# Designing a minibinder against a hemerythrin-like protein

The target is a hemerythrin-like domain-containing protein from unclassified Spirochaetota.

Target sequence: MPFVEWKDELSVGVQSIDAQHKNLLGIINELHDAMQHGKGKDALFSVFEKMSQYADEHFTYEEKILTDHNYPLLAGQKAQHEEFTRKAEEFKEGFDSGRALISVSVLDFLRDWWVSHIAQSDKKYASFLEGKDVK

Starting binder sequence: SRSEAVRFMLSIIMEILEILDDAEENGVDPNYILDEFFESSGGESSSSLSSEEKAARIDELRDMLFEMMIMLLMQ

The two are predicted to dock like this:
Amino acid sequence: MPFVEWKDELSVGVQSIDAQHKNLLGIINELHDAMQHGKGKDALFSVFEKMSQYADEHFTYEEKILTDHNYPLLAGQKAQHEEFTRKAEEFKEGFDSGRALISVSVLDFLRDWWVSHIAQSDKKYASFLEGKDVK
Amino acid sequence: SRSEAVRFMLSIIMEILEILDDAEENGVDPNYILDEFFESSGGESSSSLSSEEKAARIDELRDMLFEMMIMLLMQ
Repeated sequence: MPFVEWKDELSVGVQSIDAQHKNLLGIINELHDAMQHGKGKDALFSVFEKMSQYADEHFTYEEKILTDHNYPLLAGQKAQHEEFTRKAEEFKEGFDSGRALISVSVLDFLRDWWVSHIAQSDKKYASFLEGKDVK
Repeated sequence: SRSEAVRFMLSIIMEILEILDDAEENGVDPNYILDEFFESSGGESSSSLSSEEKAARIDELRDMLFEMMIMLLMQ
């Protein structure tokens, strides 16, 4: 059983972005399935590389589409992403990369990030693009 | 860069997933991680939980971590 299935309510109204999201869900399910079968360690490196490559391709493509369609809230979205990047890079600079175990400070950072994002939506542009013909 | 920041967060999430996997397979004690995510609810320390209750918390945190990865990559 997959961890997550594509549902139409996950659509952001842009077919090409939806295809990228479907690809991500496939990668997520690949790791989840491997962990269910005791193969999580074997899968972690390759899935990490797949997700990293997805992030490189997806973020660039998304910005292009929103720019090409003059998305009016693009500046606000970019500011939110820049703030996330700044916070993560500041924490990374203080992080002791030589540690083998997850520390309490790392767990606090991750938990605080998650709590701040539960009430937020990264799909703000979906209603704007829903009526546009975007490939 | 945003991609580098996302990669850093992914590495943290995946390391936690590995620790949870080790806890279930090798008996590694995950209590300090579980306590950090569940202590704010005023709940019991993970060390006082039955094996079934602890396994349920591990499953819940694993689901949260997978949801975190989805949110992180789809933001």

All structures and outcomes here are computed predictions about the binding interface, not measurements.

## S40->G

Q: What happens when the starting binder, the current lead, takes the loop change S40->G?

A: Predicted binding is about the same. Neither serine nor glycine keeps a lasting contact with the target, so there is probably little to gain or lose here. The starting design remains the lead.

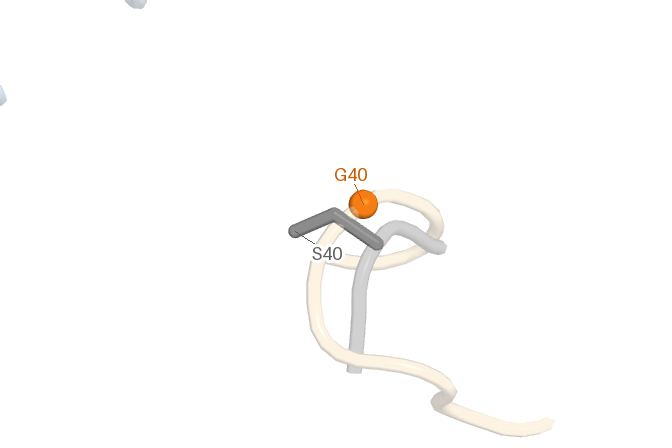
S40->G has no target residue close enough to draw; in these close-ups the old side chain is gray, the new one orange and target residues blue. Dashes in these pictures mark polar contacts in a single prediction; some don't hold up in repeat predictions, and the text doesn't count them.

## A5->I

Q: How does A5->I, in the binder's first helix, affect the interface?

A: It is predicted to weaken binding greatly. Alanine rests against target F84 and T85, whereas isoleucine holds no stable contact. The binder shifts, and its S1 and S3 lose hydrogen bonds to target E89 and D56. The likely explanation is that a larger, branched side chain cannot fit where the helix lies so close to the target. A5 stays.

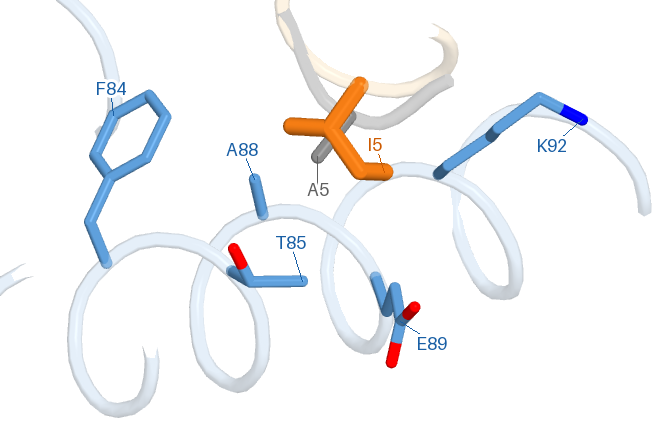
A5->I is shown with target F84, T85, A88, E89 and K92.

## R2->E, M9->I and D63->Q

Q: What do R2->E, M9->I and D63->Q do together?

A: The modelled interaction is essentially unchanged. Despite the reversed charge, binder E2 keeps arginine's contact with target F59 and hydrogen bond to H81. Binder I9 still meets target F84 but trades F109 and W113 for A88, while binder Q63 touches target F3 as aspartate did. The changes may each be harmless or may offset one another. None is kept.

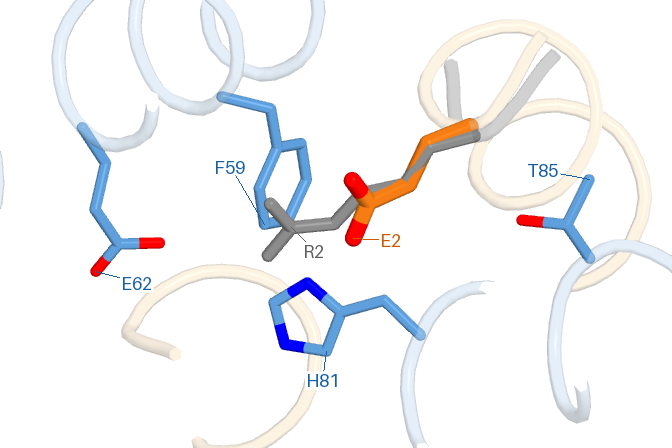
R2->E is shown with target F59, E62, H81 and T85.

## E25->D, E67->Q and L73->A

Q: How does a mutant with E25->D, E67->Q and L73->A compare with the current lead?

A: Predicted binding is much weaker, and the mutant cannot be placed reliably on the target. In the lead, binder E25 only grazes target G38, binder E67 lies against target W114, and binder L73 nestles among target L24, M51 and Y54. Cutting leucine down to alanine could leave a hydrophobic cavity, making it the chief suspect, but this mutant cannot separate the changes. All are dropped.

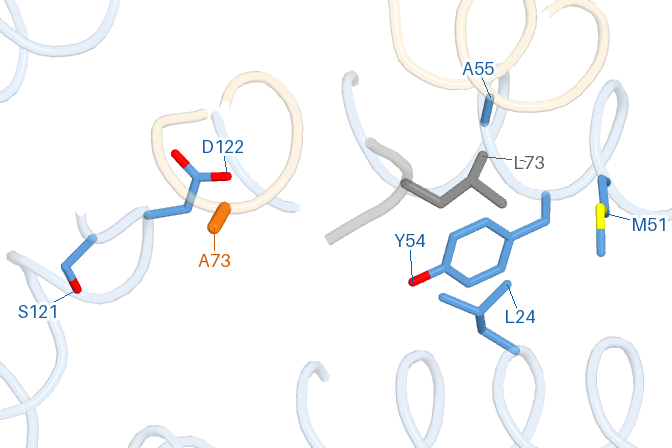
L73->A, with the mutant laid onto the earlier design's pose, is shown with target L24, M51, Y54, A55, S121 and D122.

## M68->L

Q: What follows from M68->L in the binder's third helix?

A: Predicted binding holds steady. Methionine touches target L110, W113 and W114, while the shorter leucine reaches only L110. Elsewhere, binder M9 gains target A88, and binder Y32 loses a hydrogen bond to the backbone of target I102. The contacts do not explain why leaving the tryptophans costs so little. M68 stays.

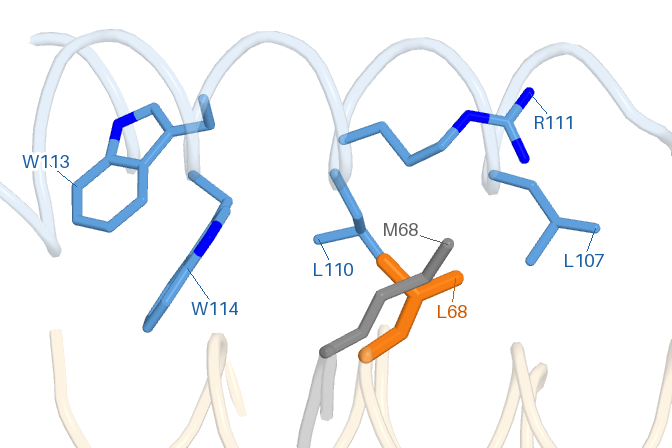
M68->L is shown with target L107, L110, R111, W113 and W114.

## E36->D

Q: What is the effect of E36->D in the binder's second helix?

A: The modelled interaction is about as strong as before. Glutamate touches target L107 but sits near the negative charge of target D108. Aspartate leaves both for target V104, and binder Y32 loses its hydrogen bond to target I102 and its contact with L107. Relief from repulsion may balance these losses. The lead is unchanged.

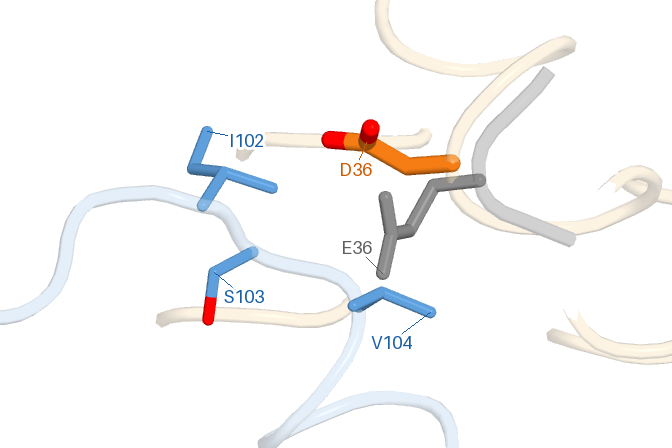
E36->D, with the old binder laid onto the new pose, is shown with target I102, S103 and V104.

## E15->D, E36->I and L72->I

Q: How does the combination of E15->D, E36->I and L72->I fare?

A: It makes no appreciable difference to predicted binding. Binder D15 still touches target I102, and binder I72 meets target F84 and W113 as leucine did. Binder I36 removes the like-charge pairing with target D108, contacts V104, L107 and R111, and forms a backbone hydrogen bond to R111. That looks chemically suitable, yet the set brings no net gain and is left behind.

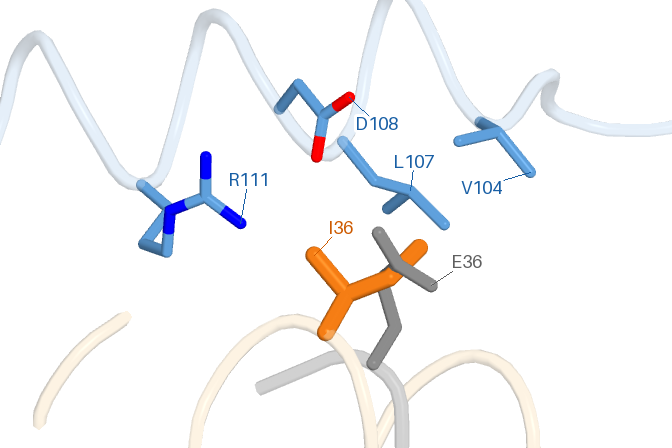
E36->I is shown with target V104, L107, D108 and R111.

## Q75->N

Q: What does Q75->N do at the binder's C-terminus?

A: Predicted binding stays level. Glutamine only brushes target E62, H81, F84 and H117. The shorter asparagine settles against H117, hydrogen-bonds to it, and adds a backbone hydrogen bond to H81. Such bonds may do little more than replace bonds to water. Q75 is retained.

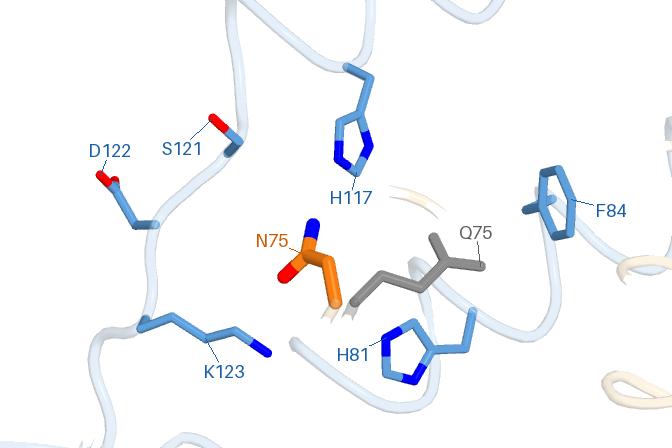
Q75->N is shown with target H81, F84, H117, S121, D122 and K123.

## S3->K, E15->Q and E36->I

Q: What results from pairing S3->K and E15->Q with E36->I?

A: The modelled interaction is neither stronger nor weaker. Binder S3 hydrogen-bonds to target D56, whereas lysine lies along D56 and bonds to T60 instead. Binder Q15 keeps target I102. Binder I36 again meets target V104 and L107, with a backbone hydrogen bond to R111. Removing the acid at position 36 has brought no net benefit in either combination, and the lead stands.

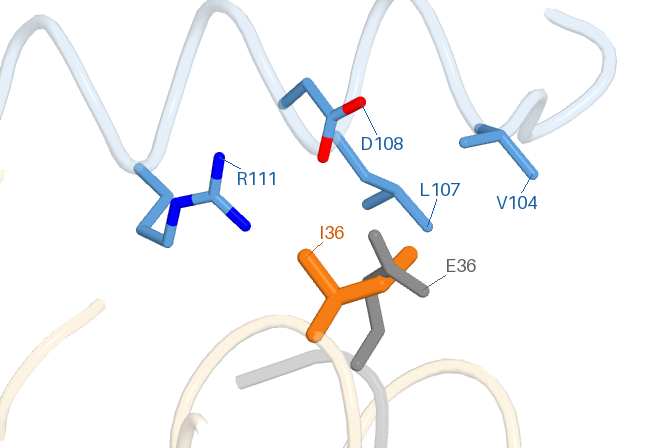
E36->I is shown with target V104, L107, D108 and R111.

## N26->E, L73->W and Q75->L

Q: How do N26->E, L73->W and Q75->L affect the complex?

A: Together they are predicted to weaken binding. Binder position 26 has no lasting target contact either way. Binder W73 keeps leucine's partners, target L24, M51 and Y54, and extends to A55, H58 and F59, while binder L75 meets target H81, W113 and H117.

Meanwhile, the first helix loses contacts: binder V6 with target F84, binder M14 with target M51, and binder I16 with target I102. The added bulk may disturb that helix's seating, though no single change can be blamed. The mutant is discarded.

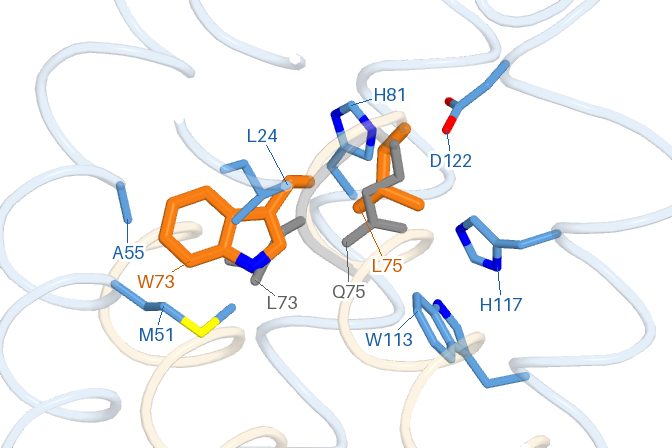
L73->W and Q75->L are shown with target L24, M51, A55, H81, W113, H117 and D122.

## F66->V

Q: What happens with F66->V in the binder's third helix?

A: The modelled interaction gets weaker. Phenylalanine spans a largely hydrophobic patch made of target F3, I28, L31, H32 and M35, and valine retains only F3. It is probably too short to cover the patch, and its branching next to the backbone also suits a helix poorly. F66 stays.

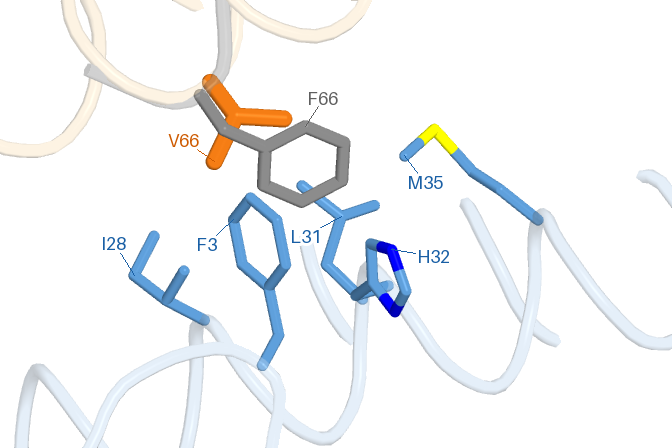
F66->V is shown with target F3, I28, L31, H32 and M35.

## L72->M

Q: How does L72->M compare with the current lead?

A: Predicted binding is stronger. Methionine touches the same target residues as leucine, F84 and W113. Nearby, binder M9 gains target A88 and F91, and binder F8 gains target L101, although binder S1 loses its hydrogen bond to target E89.

A flexible, unbranched side chain with a polarizable sulfur may fit these aromatic rings better than leucine or the isoleucine tried earlier in combination. This mutant becomes the current lead.

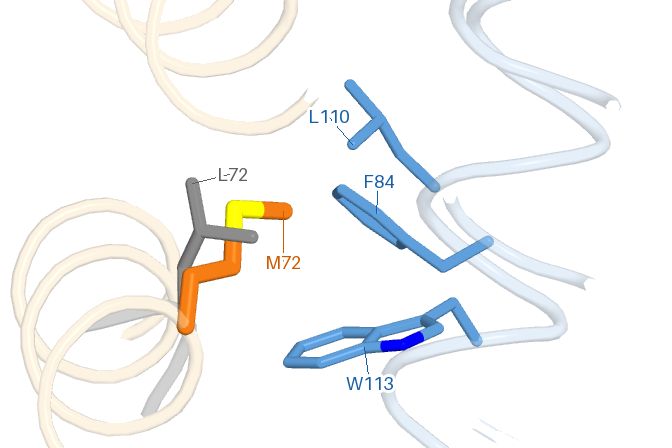
L72->M is shown with target F84, L110 and W113.

## E60->R

Q: What does the charge reversal E60->R do to the current lead, which now carries M72?

A: It leaves predicted binding much as it was. Neither side chain engages the target consistently, which probably explains why the charge matters little. Binder M74 loses a backbone hydrogen bond to target H21, and binder Q75 leaves target H117, without evident cost. The change is not adopted here.

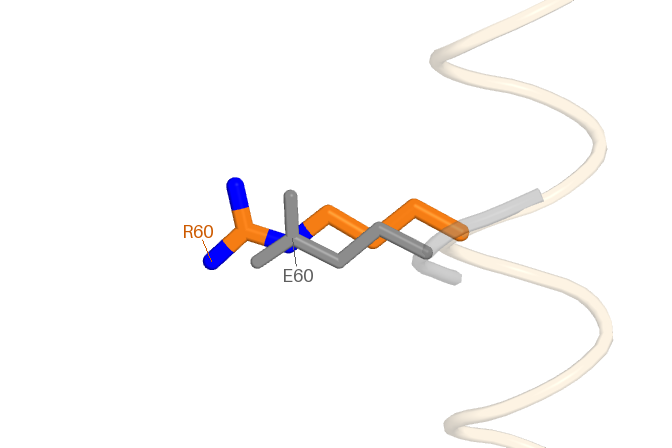
E60->R is shown, with no target residue near enough to draw.

## R7->K, E60->R and E67->M

Q: What happens when E60->R is accompanied by R7->K and E67->M?

A: This set is predicted to strengthen binding. Binder K7 preserves arginine's contact with target S52 and salt bridge to D56. Binder R60 now touches target D133. Binder M67 keeps glutamate's partner, target W114, and adds F128 and L129, while binder M71 gains target Y125.

Replacing a charge with a nonpolar side chain beside these hydrophobic residues is a plausible source of the gain, especially as E60->R did little alone. Still, no mutant isolates E67->M. All three changes join M72 in the current lead.

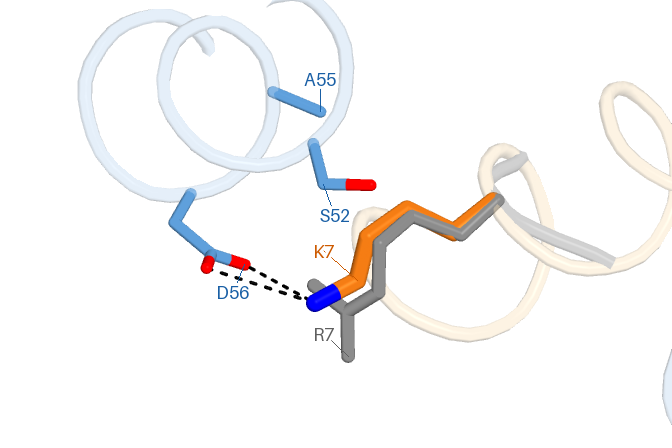
R7->K is shown with target S52, A55 and D56.

## F66->L

Q: How does the current lead respond to F66->L?

A: The modelled interaction keeps roughly its strength. Leucine touches target F3, L31, H32 and M35, just as phenylalanine does in this lead. Set beside the valine result, this suggests that the patch needs hydrophobic reach more than an aromatic ring. With no gain, F66 remains.

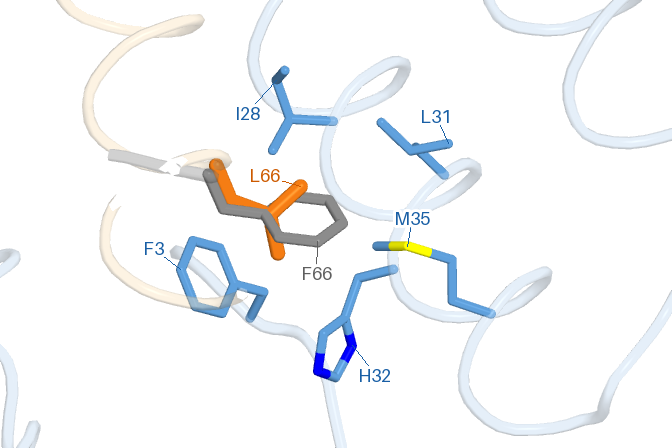
F66->L is shown with target F3, I28, L31, H32 and M35.

## M14->I, D21->E and Y32->W

Q: What is the combined effect of M14->I, D21->E and Y32->W?

A: Predicted binding hardly moves. Binder I14 keeps methionine's contacts with target L31 and F48, and binder position 21 still only skims target M35. Binder W32 lies against target I102 and L107, where tyrosine just grazes L107. Losses elsewhere, including binder F66 with target M35, may offset this. The lead is kept.

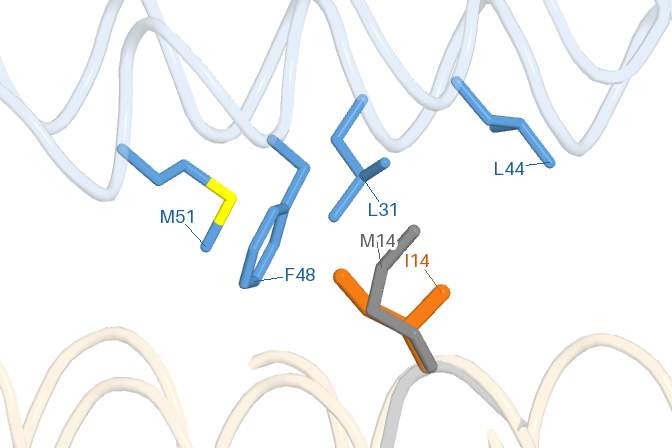
M14->I is shown with target L31, L44, F48 and M51.

## E18->D, D21->E and Y32->W

Q: What if E18->D accompanies D21->E and Y32->W instead?

A: Predicted binding is again comparable to the lead's. Binder E18 forms a salt bridge with target K41 and touches L44, and the shorter aspartate loses both. Binder E21 remains at the fringe of target M35, while binder W32 meets target I102 and L107. Either the salt bridge contributes little or the other changes compensate. None carries forward.

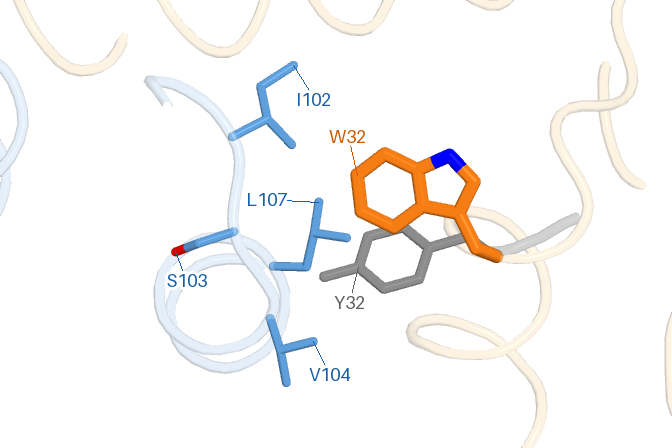
Y32->W is shown with target I102, S103, V104 and L107.

## Y32->W

Q: What does Y32->W do by itself?

A: The modelled interaction is effectively the same. The larger ring again turns a glancing touch on target L107 into contact with both I102 and L107, but with no benefit. This suggests that tryptophan was not hiding a large penalty from the changes that accompanied it. Y32 stays.

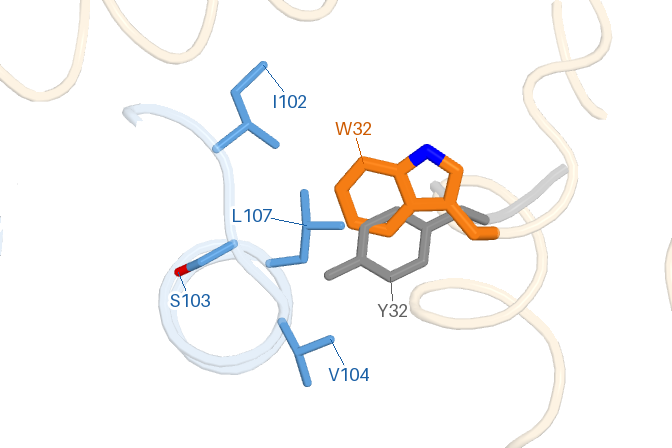
Y32->W is shown with target I102, S103, V104 and L107.

## The final design

The best design carries R7->K, E60->R, E67->M and L72->M. Its predicted binding is much stronger than the starting design's, and its interface is modelled with confidence.

Final binder sequence: SRSEAVKFMLSIIMEILEILDDAEENGVDPNYILDEFFESSGGESSSSLSSEEKAARIDRLRDMLFMMMIMMLMQ

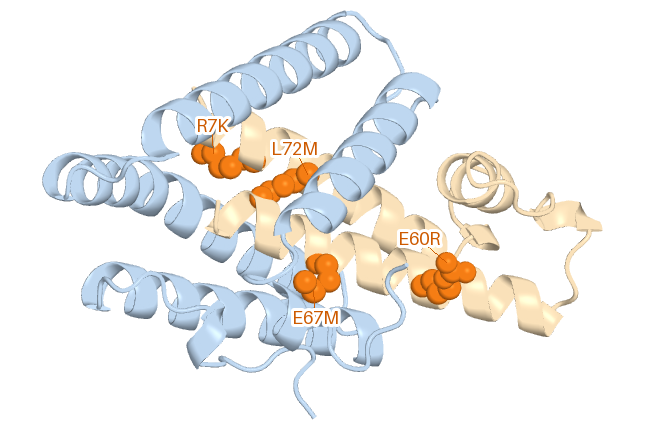
The whole final complex is shown with the target pale blue, the binder pale orange and the side chains that differ from the start as orange spheres.

## What this target wants from a binder

The predictions favor a mostly hydrophobic interface carried by the binder's first and third helices. On the first, binder position 5 favors a small side chain against target F84 and T85. Binder F8 and M9 cover the region around target F91, and binder L10 and M14 meet target F48. At the polar edge, binder K7 and E18 pair with target D56 and K41.

On the third helix, the predictions favor methionine at binder position 72, against target F84 and W113, and phenylalanine or leucine at 66, against target F3, L31, H32 and M35. Methionine at binder position 67, beside target W114, F128 and L129, and leucine at 73, beside target L24 and Y54, also appear suitable, though that evidence comes only from combined changes.

The predictions argue against a bulky, branched residue at binder position 5, a short one at 66 and, less certainly, a very small or very large one at 73. Extra contacts at binder positions 32, 36 and 75 bring no predicted gain, so fit within the hydrophobic center appears to matter more than additions around its rim.